# A helical minibinder against a Pedobacter peptidoglycan-binding protein

The target is a peptidoglycan-binding protein from Pedobacter, possibly a single domain of it. The starting design is a 71-residue helical minibinder.

Target sequence: MGANKGWFWAVCIVCVCGGSGYSSSIVDYNKKNEYERIIEIARKEIGVREATNRNDGQRVEGYLGYVGFKKGAPYCAAFLSWCFGQAGYSQPRTAWSPALFPASRLVKEPLPGIVYGLYYAGLGRIGHCGLVENVRNDWVYGAEGNTNEAGGREGQGVYRKIRHKRTIHVYSDWVR

Starting design: MTLEELREELRSAKTPKELKEFYSRQISKLDASGDSEAFKAFVYMFFTEQDKWLEKNFPGKYALAYMYLSD

This is the structural model for those sequences.
């Protein structure tokens, strides 16, 4: 599928004449484009920085406003919610990172466009999250809000992070 | 208002919407005051207490529907 949203006048007739196996392939292809769209939205936000390192600044407050919070709140889940919202999804829409991982959405493997969660023992729950951009061997490349380059104690913006699969607790799929 | 008095007010909230409204009111006051230390102390207290409030009122750790619906 090309970038031409408003047409496929000749091609669409041929593509919809599928048997059972062909229908599955068409659905899978369309979902691949949905995952890629969400990744592209998140990727464009990499480099957003907080204004005064208090979970603030125009873009950060935009993520928070989408989930009904003012500046200051942790925004890792708000960031992901905002990315899905920009892609036209009504869910997920939450400021609370554990809510990104309901049983009905859990998947076993990181793939591009899958959401991942980090367990924080001090909180006794998922305390951080990101969006898988790509996976290379045992390493997940993700886009994360409310984090930093070098792993300091406070988040500073939206960053690309590289995390070993062993450090990731859970995955969820919000496209399907 | 002391931090302990704010904690007590937080605990009196009945719905996710009331909890979010409480946060918004206090953050607006603290932002306007320019007191960055008080701002950060309130944020830390609120989200620590929010976990307790959610567990008490929406056990099972997946309160997505309630928080989503309240906004």
């Amino acid at each position: 599928m090309g970038a031409n949203k408003g047409w496929f006048w000749a091609v669409c007739i041929v593509c919809v004449c599928g048997g059972s196996g062909y229908s599955s392939s068409i659905v899978d292809y369309n979902k691949k484009n949905e995952y890629e769209r969400i990744i592209e939205i998140a990727r464009k936000e990499i480099g957003v920085r907080e204004a005064t390192n208090r979970n603030d600044g125009q873009r950060v407050e935009g993520y928070l406003g989408y989930v009904g919070f003012k500046k200051g709140a942790p925004y890792c889940a708000a960031f992901l919610s905002w990315c899905f919202g920009q892609a036209g999804y009504s869910q997920p829409r939450t400021a609370w990172s554990p809510a990104l991982f309901p049983a009905s959405r859990l998947v076993k493997e990181p793939l591009p466009g899958i959401v991942y969660g980090l367990y924080y023992a001090g909180l006794g729950r998922i305390g951080h999250c990101g969006l898988v951009e790509n996976v290379r061997n045992d390493w997940v490349y993700g886009a994360e809000g409310n984090t930093n380059e070098a792993g300091g104690r406070e988040g500073q913006g939206v960053y690309r992070k590289i995390r070993h699969k062993r450090t990731i607790h859970v995955y969820s799929d919000w496209v399907r | 208002m002391t931090l302990e008095e704010l904690r007590e007010e937080l605990r009196s909230a009945k719905t996710p919407k009331e909890l979010k409204e409480f946060y918004s009111r206090q953050i607006s006051k603290l932002d306007a005051s320019g007191d960055s230390e008080a701002f950060k102390a309130f944020v830390y207290m609120f989200f620590t207490e929010q976990d307790k409030w959610l567990e008490k009122n929406f056990p099972g750790k997946y309160a997505l529907a309630y928080m989503y619906l309240s906004d």

The binder's second and third helices lie against a target loop running from Gly68 to Pro74. Binder Tyr23 and Phe47 rest on target Phe69, while binder Asp31 forms salt bridges with target Arg54 and Lys71. Farther along, binder Asp51 pairs with target Arg125, and the fourth helix covers target Trp96 and Ala99.

All structures and binding effects described here are computed, not measured in a laboratory. Each variant is compared with the parent sequence, the best design up to that point.

## p.Phe39Met

Binder Phe39, in the third helix, lies against target Arg54, Lys71 and Gly72. If the binder takes on methionine here, its predicted engagement is severely impaired, and no reliable pose emerges. A flexible chain probably cannot replace the broad aromatic face that supports these target residues.

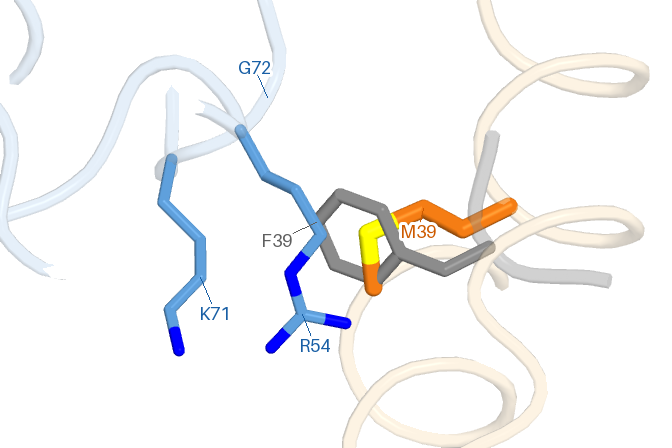
The p.Phe39Met site beside target Arg54, Lys71 and Gly72, with the old side chain gray, the new one orange and target residues blue. In every panel, a dashed line is a polar contact in that particular model; the discussion ignores those that don't recur across predictions.

## p.Lys20Tyr

Binder Lys20, in the second helix, hydrogen-bonds to the backbone of target Val67 and touches target Phe69. With tyrosine in place, the binder is predicted to underperform the parent sequence and cannot be placed with confidence. This edge of the loop may prefer a long, flexible, positively charged side chain to a rigid ring.

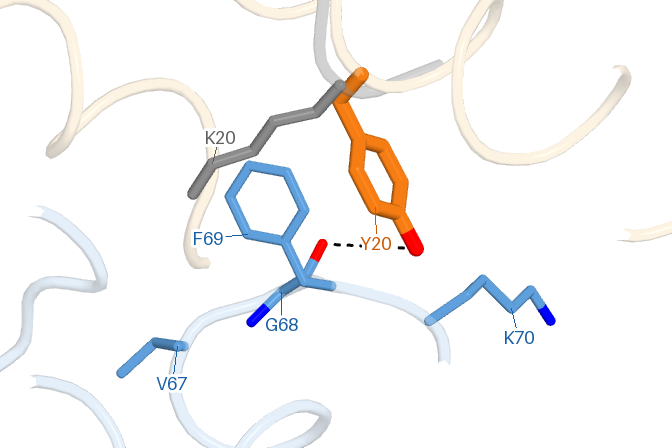
The p.Lys20Tyr site with target Val67 through Lys70.

## p.Lys20Arg/p.Tyr68Gln

Binder Lys20 again changes, now together with Tyr68, which lies in the binder's tail against target Gln91. In the model, the pair appears to boost binding greatly, and this variant becomes the parent sequence.

The pose shifts. Arg20 lies along target Gly68 and Phe69, while Gln68 touches target Thr94 and hydrogen-bonds to the backbone of target Arg93 and Ala99. Binder Phe46 gains target Phe69, and binder Leu64 gains target Pro98 and Pro102. Glutamine's amide plausibly anchors the tail, although the credit cannot be divided between the substitutions.

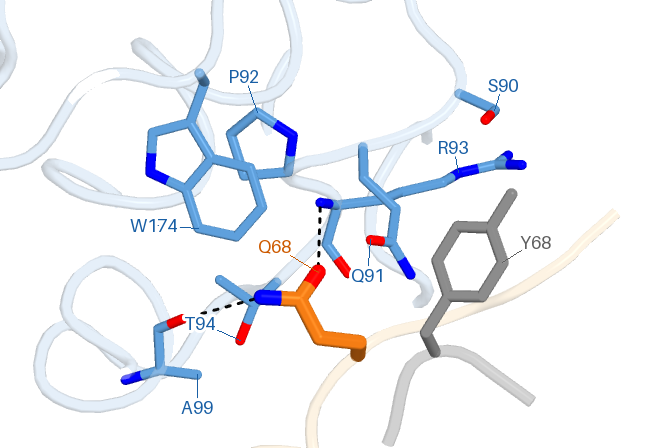
The p.Tyr68Gln site with nearby target residues, including Gln91, Arg93, Thr94 and Ala99.

## p.Leu64Gln/p.Asp71His

Binder Leu64, in the fourth helix, covers target Pro98, Ala99 and Pro102, while the terminal Asp71 grazes target Arg93. This variant is expected to come out behind the parent sequence. In a shifted pose, Gln64 has no lasting contact and His71 only brushes target Val67, Gly68 and Arg93. A polar amide probably suits the proline-rich patch poorly, though histidine may also contribute.

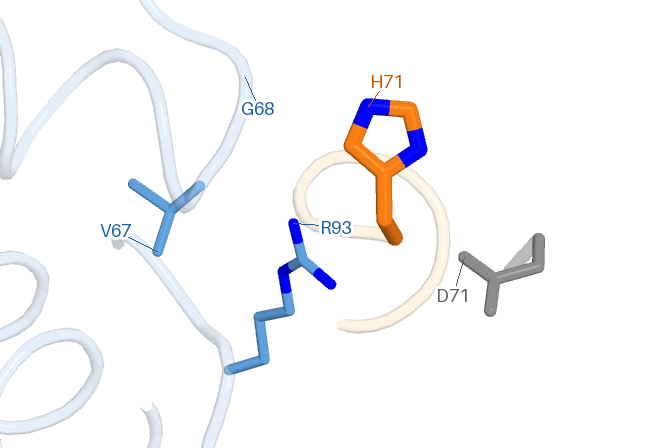
The p.Asp71His site near target Val67, Gly68 and Arg93, with the parent binder overlaid on the variant's pose.

## p.Met67Phe

Binder Met67, in the fourth helix, rests on target Trp96 and hydrogen-bonds through its backbone to target Thr94. With phenylalanine here, predicted engagement is impaired. The backbone bond survives, but the Trp96 contact disappears, as does that between binder Leu64 and target Pro102. Methionine likely bends around the indole in a way a stiff ring cannot.

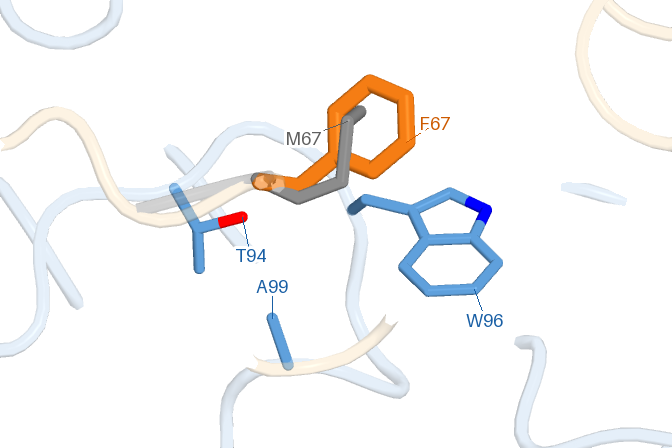
The p.Met67Phe site with target Thr94, Trp96 and Ala99.

## p.Tyr23Thr/p.Ser28Phe

Binder Tyr23 contacts target Phe69, Lys70 and Ala73 and hydrogen-bonds to the backbone of target Lys71 and Ala73. Binder Ser28 only skims target Lys70. The doubly substituted binder is predicted to fall far short of the parent sequence, with no dependable pose. Threonine is presumably too short to reach the loop backbone, and the added bulk at position 28 could compound the loss.

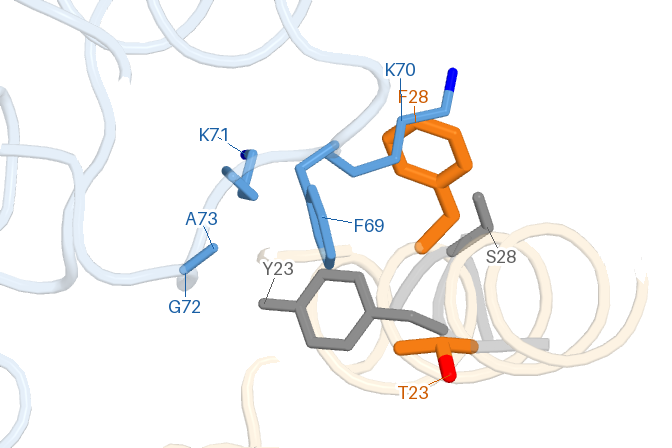
The p.Tyr23Thr/p.Ser28Phe sites beside target Phe69 through Ala73, with the variant overlaid on the parent's pose.

## p.Ser36Pro

Binder Ser36, early in the third helix, makes glancing contact with target Arg54. In the model, proline appears to compromise binding severely. It grazes Arg54 just as serine does, and binder Asp51 loses its packing against target Arg125. These contacts hardly explain so large a change; proline may disturb the local backbone.

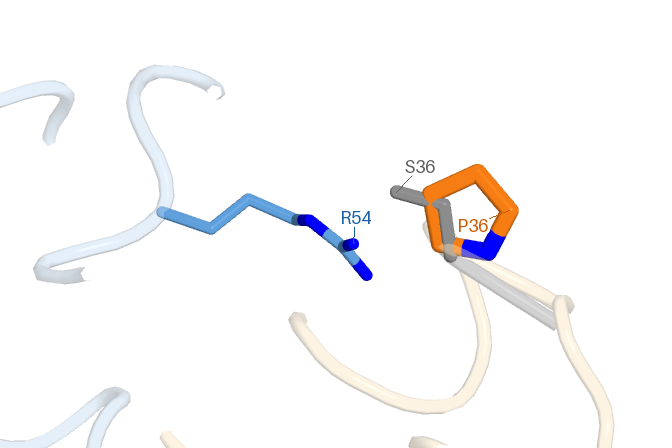
The p.Ser36Pro site beside target Arg54.

## p.Arg20Phe/p.Ile27Val

Binder Arg20 lies on target Gly68 and Phe69, and binder Ile27 lightly touches target Lys70 and Lys71. This variant should come out far behind the parent sequence in predicted binding, and its placement is uncertain. The result echoes that of tyrosine at position 20, suggesting that rings fit poorly there, but valine's share is unknown.

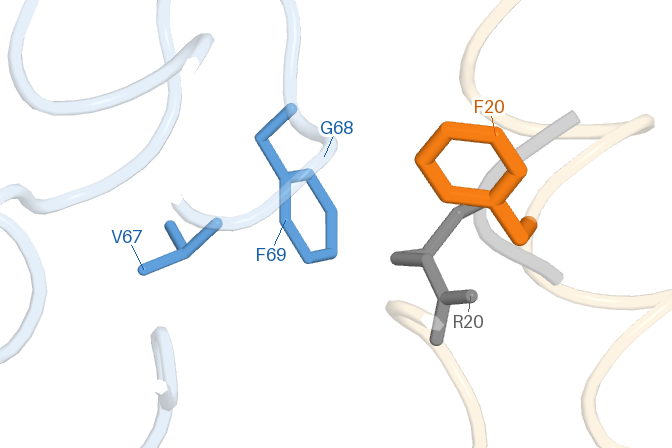
The p.Arg20Phe site with target Val67, Gly68 and Phe69.

## p.Phe39Trp/p.Leu69Glu

Binder Phe39 supports target Arg54, Lys71 and Gly72. In the tail, binder Leu69 contacts target Val67 and Arg93 and shares a backbone hydrogen bond with the latter. With both replaced, predicted engagement is sharply impaired.

The pose moves, Trp39 keeps only target Arg54 and Gly72, and Glu69 finds no stable partner. A charged group may be unwelcome beside target Val67, but this variant alone cannot separate the two effects.

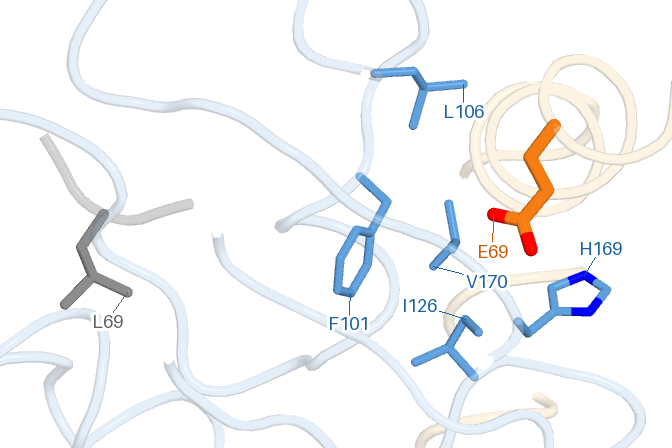
The p.Leu69Glu site with target Phe101, Leu106, Ile126, His169 and Val170, the parent binder overlaid on the variant's pose.

## p.Ser24Asn

Binder Ser24, in the second helix, touches target Lys70. With asparagine in place, the binder is predicted to outperform the parent sequence, and the substitution is carried forward.

Asn24 hydrogen-bonds to the backbone of target Gly68 and Lys70 and rests against target Phe69 and Lys70. Binder Leu64 also gains target Trp96, while binder Tyr23 gives up target Lys70. The amide seems to have the right reach for backbone groups that serine leaves unengaged.

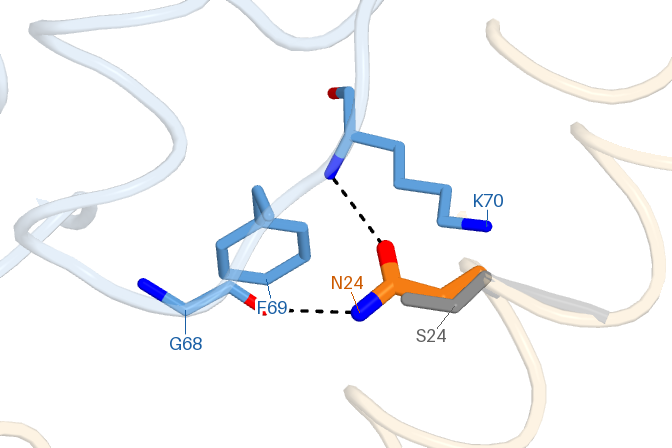
The p.Ser24Asn site with target Gly68, Phe69 and Lys70.

## p.Ile27Phe

Binder Ile27 sits at the fringe of target Lys70 and Lys71. Phenylalanine here appears to compromise modelled binding heavily. The ring contacts both lysines more fully, but binder Ser28 loses its hydrogen bond to target Lys70, and binder Asp31 loses its salt bridge to target Lys71. The extra bulk probably displaces the lysines from their polar partners.

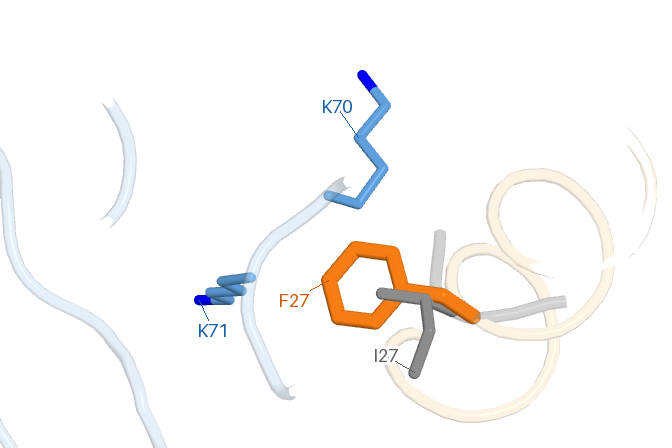
The p.Ile27Phe site with target Lys70 and Lys71.

## p.Leu69Val

Binder Leu69 holds the tail against target Val67 and Arg93. The valine variant is expected to come out level with the parent sequence, which is retained. Val69 keeps both contacts and the backbone hydrogen bond, although binder Leu64 slips off target Trp96. A smaller aliphatic group seems sufficient here.

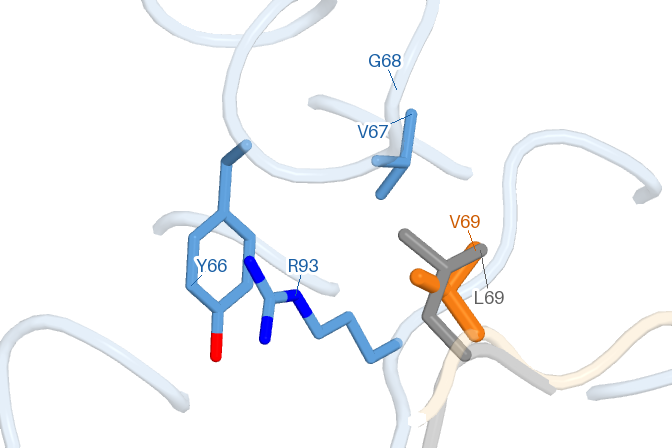
The p.Leu69Val site with target Tyr66, Val67, Gly68 and Arg93.

## p.Leu64Tyr

Binder Leu64 now spans target Trp96, Pro98, Ala99 and Pro102. If the binder takes on tyrosine, its predicted engagement is preserved, and leucine stays in the parent sequence. Tyr64 trades target Trp96 for Phe101 and keeps the rest. The patch apparently accepts either an aliphatic or an aromatic cover.

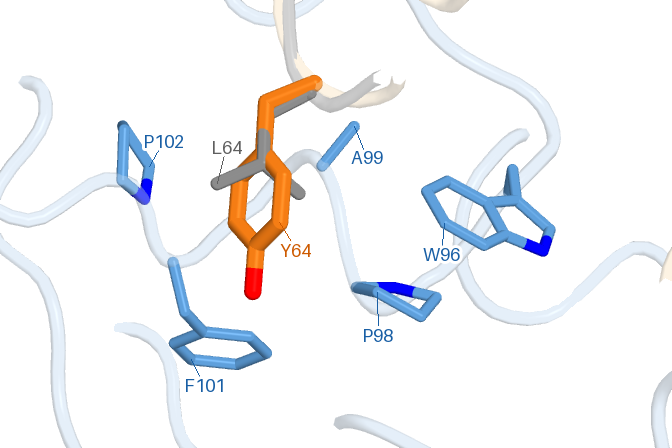
The p.Leu64Tyr site with target Trp96, Pro98, Ala99, Phe101 and Pro102.

## p.Arg20Gly/p.Asp71Glu

Binder Arg20 covers target Gly68 and Phe69, while binder Asp71 just reaches target Arg93. With both substitutions in place, the binder is predicted to underperform the parent sequence by a wide margin.

In an altered pose, Gly20 merely brushes target Trp9, Glu71 has no persistent contact, and binder Leu64 leaves target Trp96, Pro98 and Ala99. Glycine removes a side chain and tends to weaken helices, making it the likelier cause, though it is not examined alone.

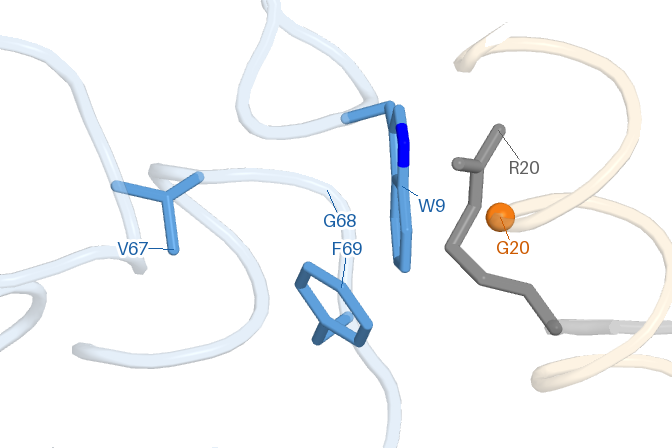
The p.Arg20Gly site with target Trp9, Val67, Gly68 and Phe69.

## p.Gln68Phe

Binder Gln68 touches target Thr94 and hydrogen-bonds to the backbone of target Arg93 and Ala99. In the model, phenylalanine appears to compromise binding. The pose changes, Phe68 makes no steady contact, and binder Ala63 and Leu64 lose packing around target Trp96, Pro98 and Ala99. This supports the inference that glutamine's hydrogen bonds secure this end of the binder.

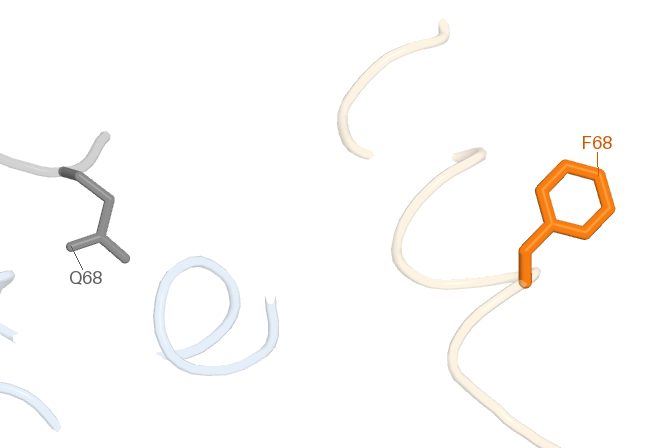
The p.Gln68Phe site, with the parent binder overlaid on the variant's pose and no target residue near enough to draw.

## p.Arg20Ile/p.Asn24Arg

Binder Arg20 and Asn24 together engage target Gly68, Phe69 and Lys70. This variant is expected to come out far behind the parent sequence. Ile20 touches only target Phe69. Arg24 keeps the hydrogen bond to target Gly68 but loses the one to target Lys70, and brings a positive charge close to that lysine. Repulsion and the shorter reach of isoleucine may both matter.

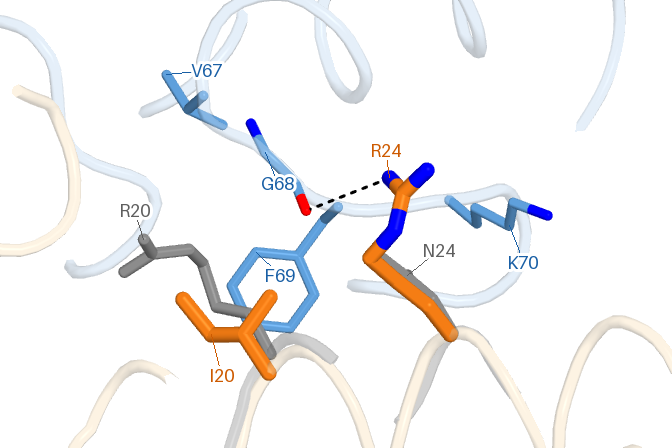
The p.Arg20Ile/p.Asn24Arg sites with target Val67 through Lys70.

## p.Phe46His/p.Leu69Asn

Binder Phe46, in the third helix, rests on target Phe69, and binder Leu69 on target Val67 and Arg93. If the binder takes on both substitutions, its predicted engagement is greatly impaired, and no trustworthy pose is found. Each puts a polar group at a largely nonpolar contact, so either could be responsible.

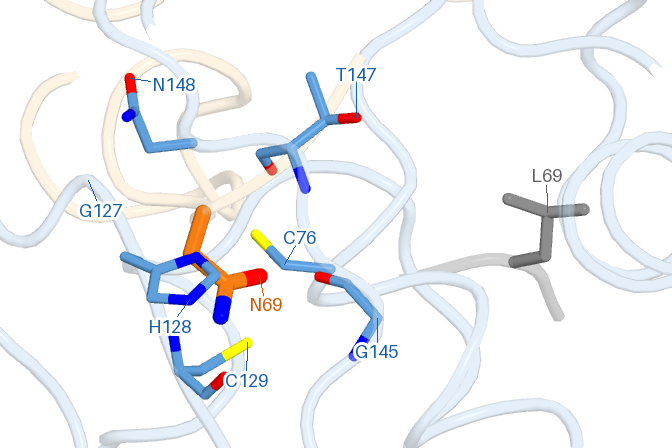
The p.Leu69Asn site with target residues including Cys76, His128, Cys129 and Asn148, the variant overlaid on the parent's pose.

## p.Phe39Trp

Binder Phe39, against target Arg54, Lys71 and Gly72, is now replaced on its own. With tryptophan in place, the binder is predicted to match the parent sequence, which stands.

Trp39 keeps the same partners, though some packing by binder Asp31, Val43 and Leu64 is lost. Given the methionine result, this position seems to need an aromatic face. The earlier decline with p.Phe39Trp/p.Leu69Glu therefore points toward the glutamate, although that variant also lacks Asn24.

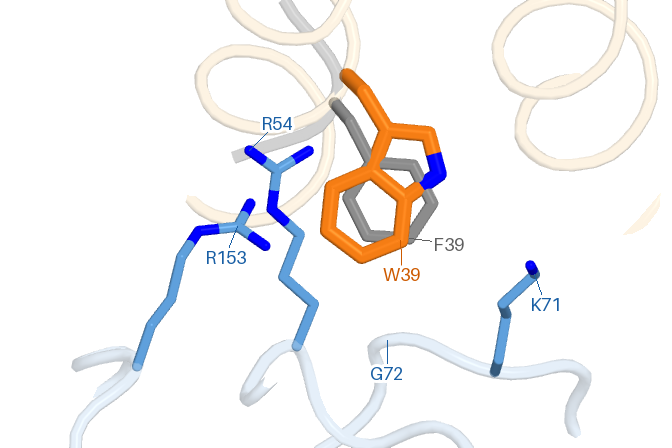
The p.Phe39Trp site with target Arg54, Lys71, Gly72 and Arg153.

## The resulting design and the target's preferences

The best design carries p.Lys20Arg/p.Ser24Asn/p.Tyr68Gln. It is predicted to bind far better than the starting design, with a confidently modelled interface.

Final sequence: MTLEELREELRSAKTPKELREFYNRQISKLDASGDSEAFKAFVYMFFTEQDKWLEKNFPGKYALAYMQLSD

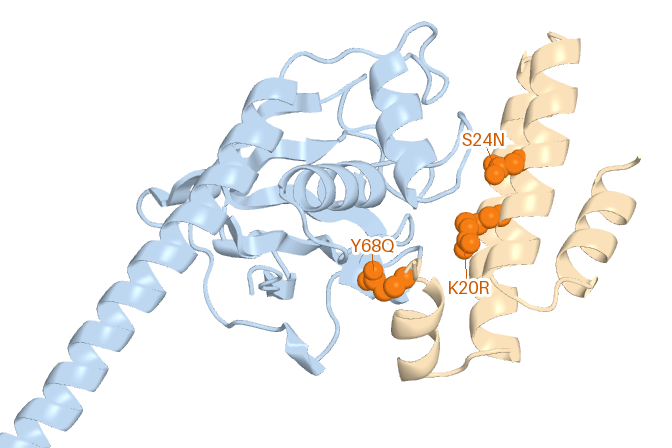
The final complex, with the target pale blue, the binder pale orange and the side chains that differ from the start as orange spheres.

The predictions favor a binder that hydrogen-bonds to the target's exposed loop backbone. Binder Tyr23 and Asn24 do this between target Gly68 and Ala73, and binder Gln68 does it at target Arg93 and Ala99. Position 20 fares best with a long, basic side chain.

Nonpolar packing surrounds these bonds. The models favor phenylalanine or tryptophan at binder position 39, flexible methionine at 67, leucine or tyrosine at 64, and leucine or valine at 69. Binder Phe46 and Phe47 cover target Phe69. The salt bridges from binder Asp31 to target Arg54 and Lys71, and from binder Asp51 to target Arg125, also appear in the best model, though neither aspartate is varied.

The predictions argue against rings at binder positions 20, 27, 67 and 68, methionine at 39 and proline at 36. More tentatively, since the evidence comes from paired substitutions, they disfavor a short side chain at 23, positive charge at 24, and polar replacements at 46, 64 and 69.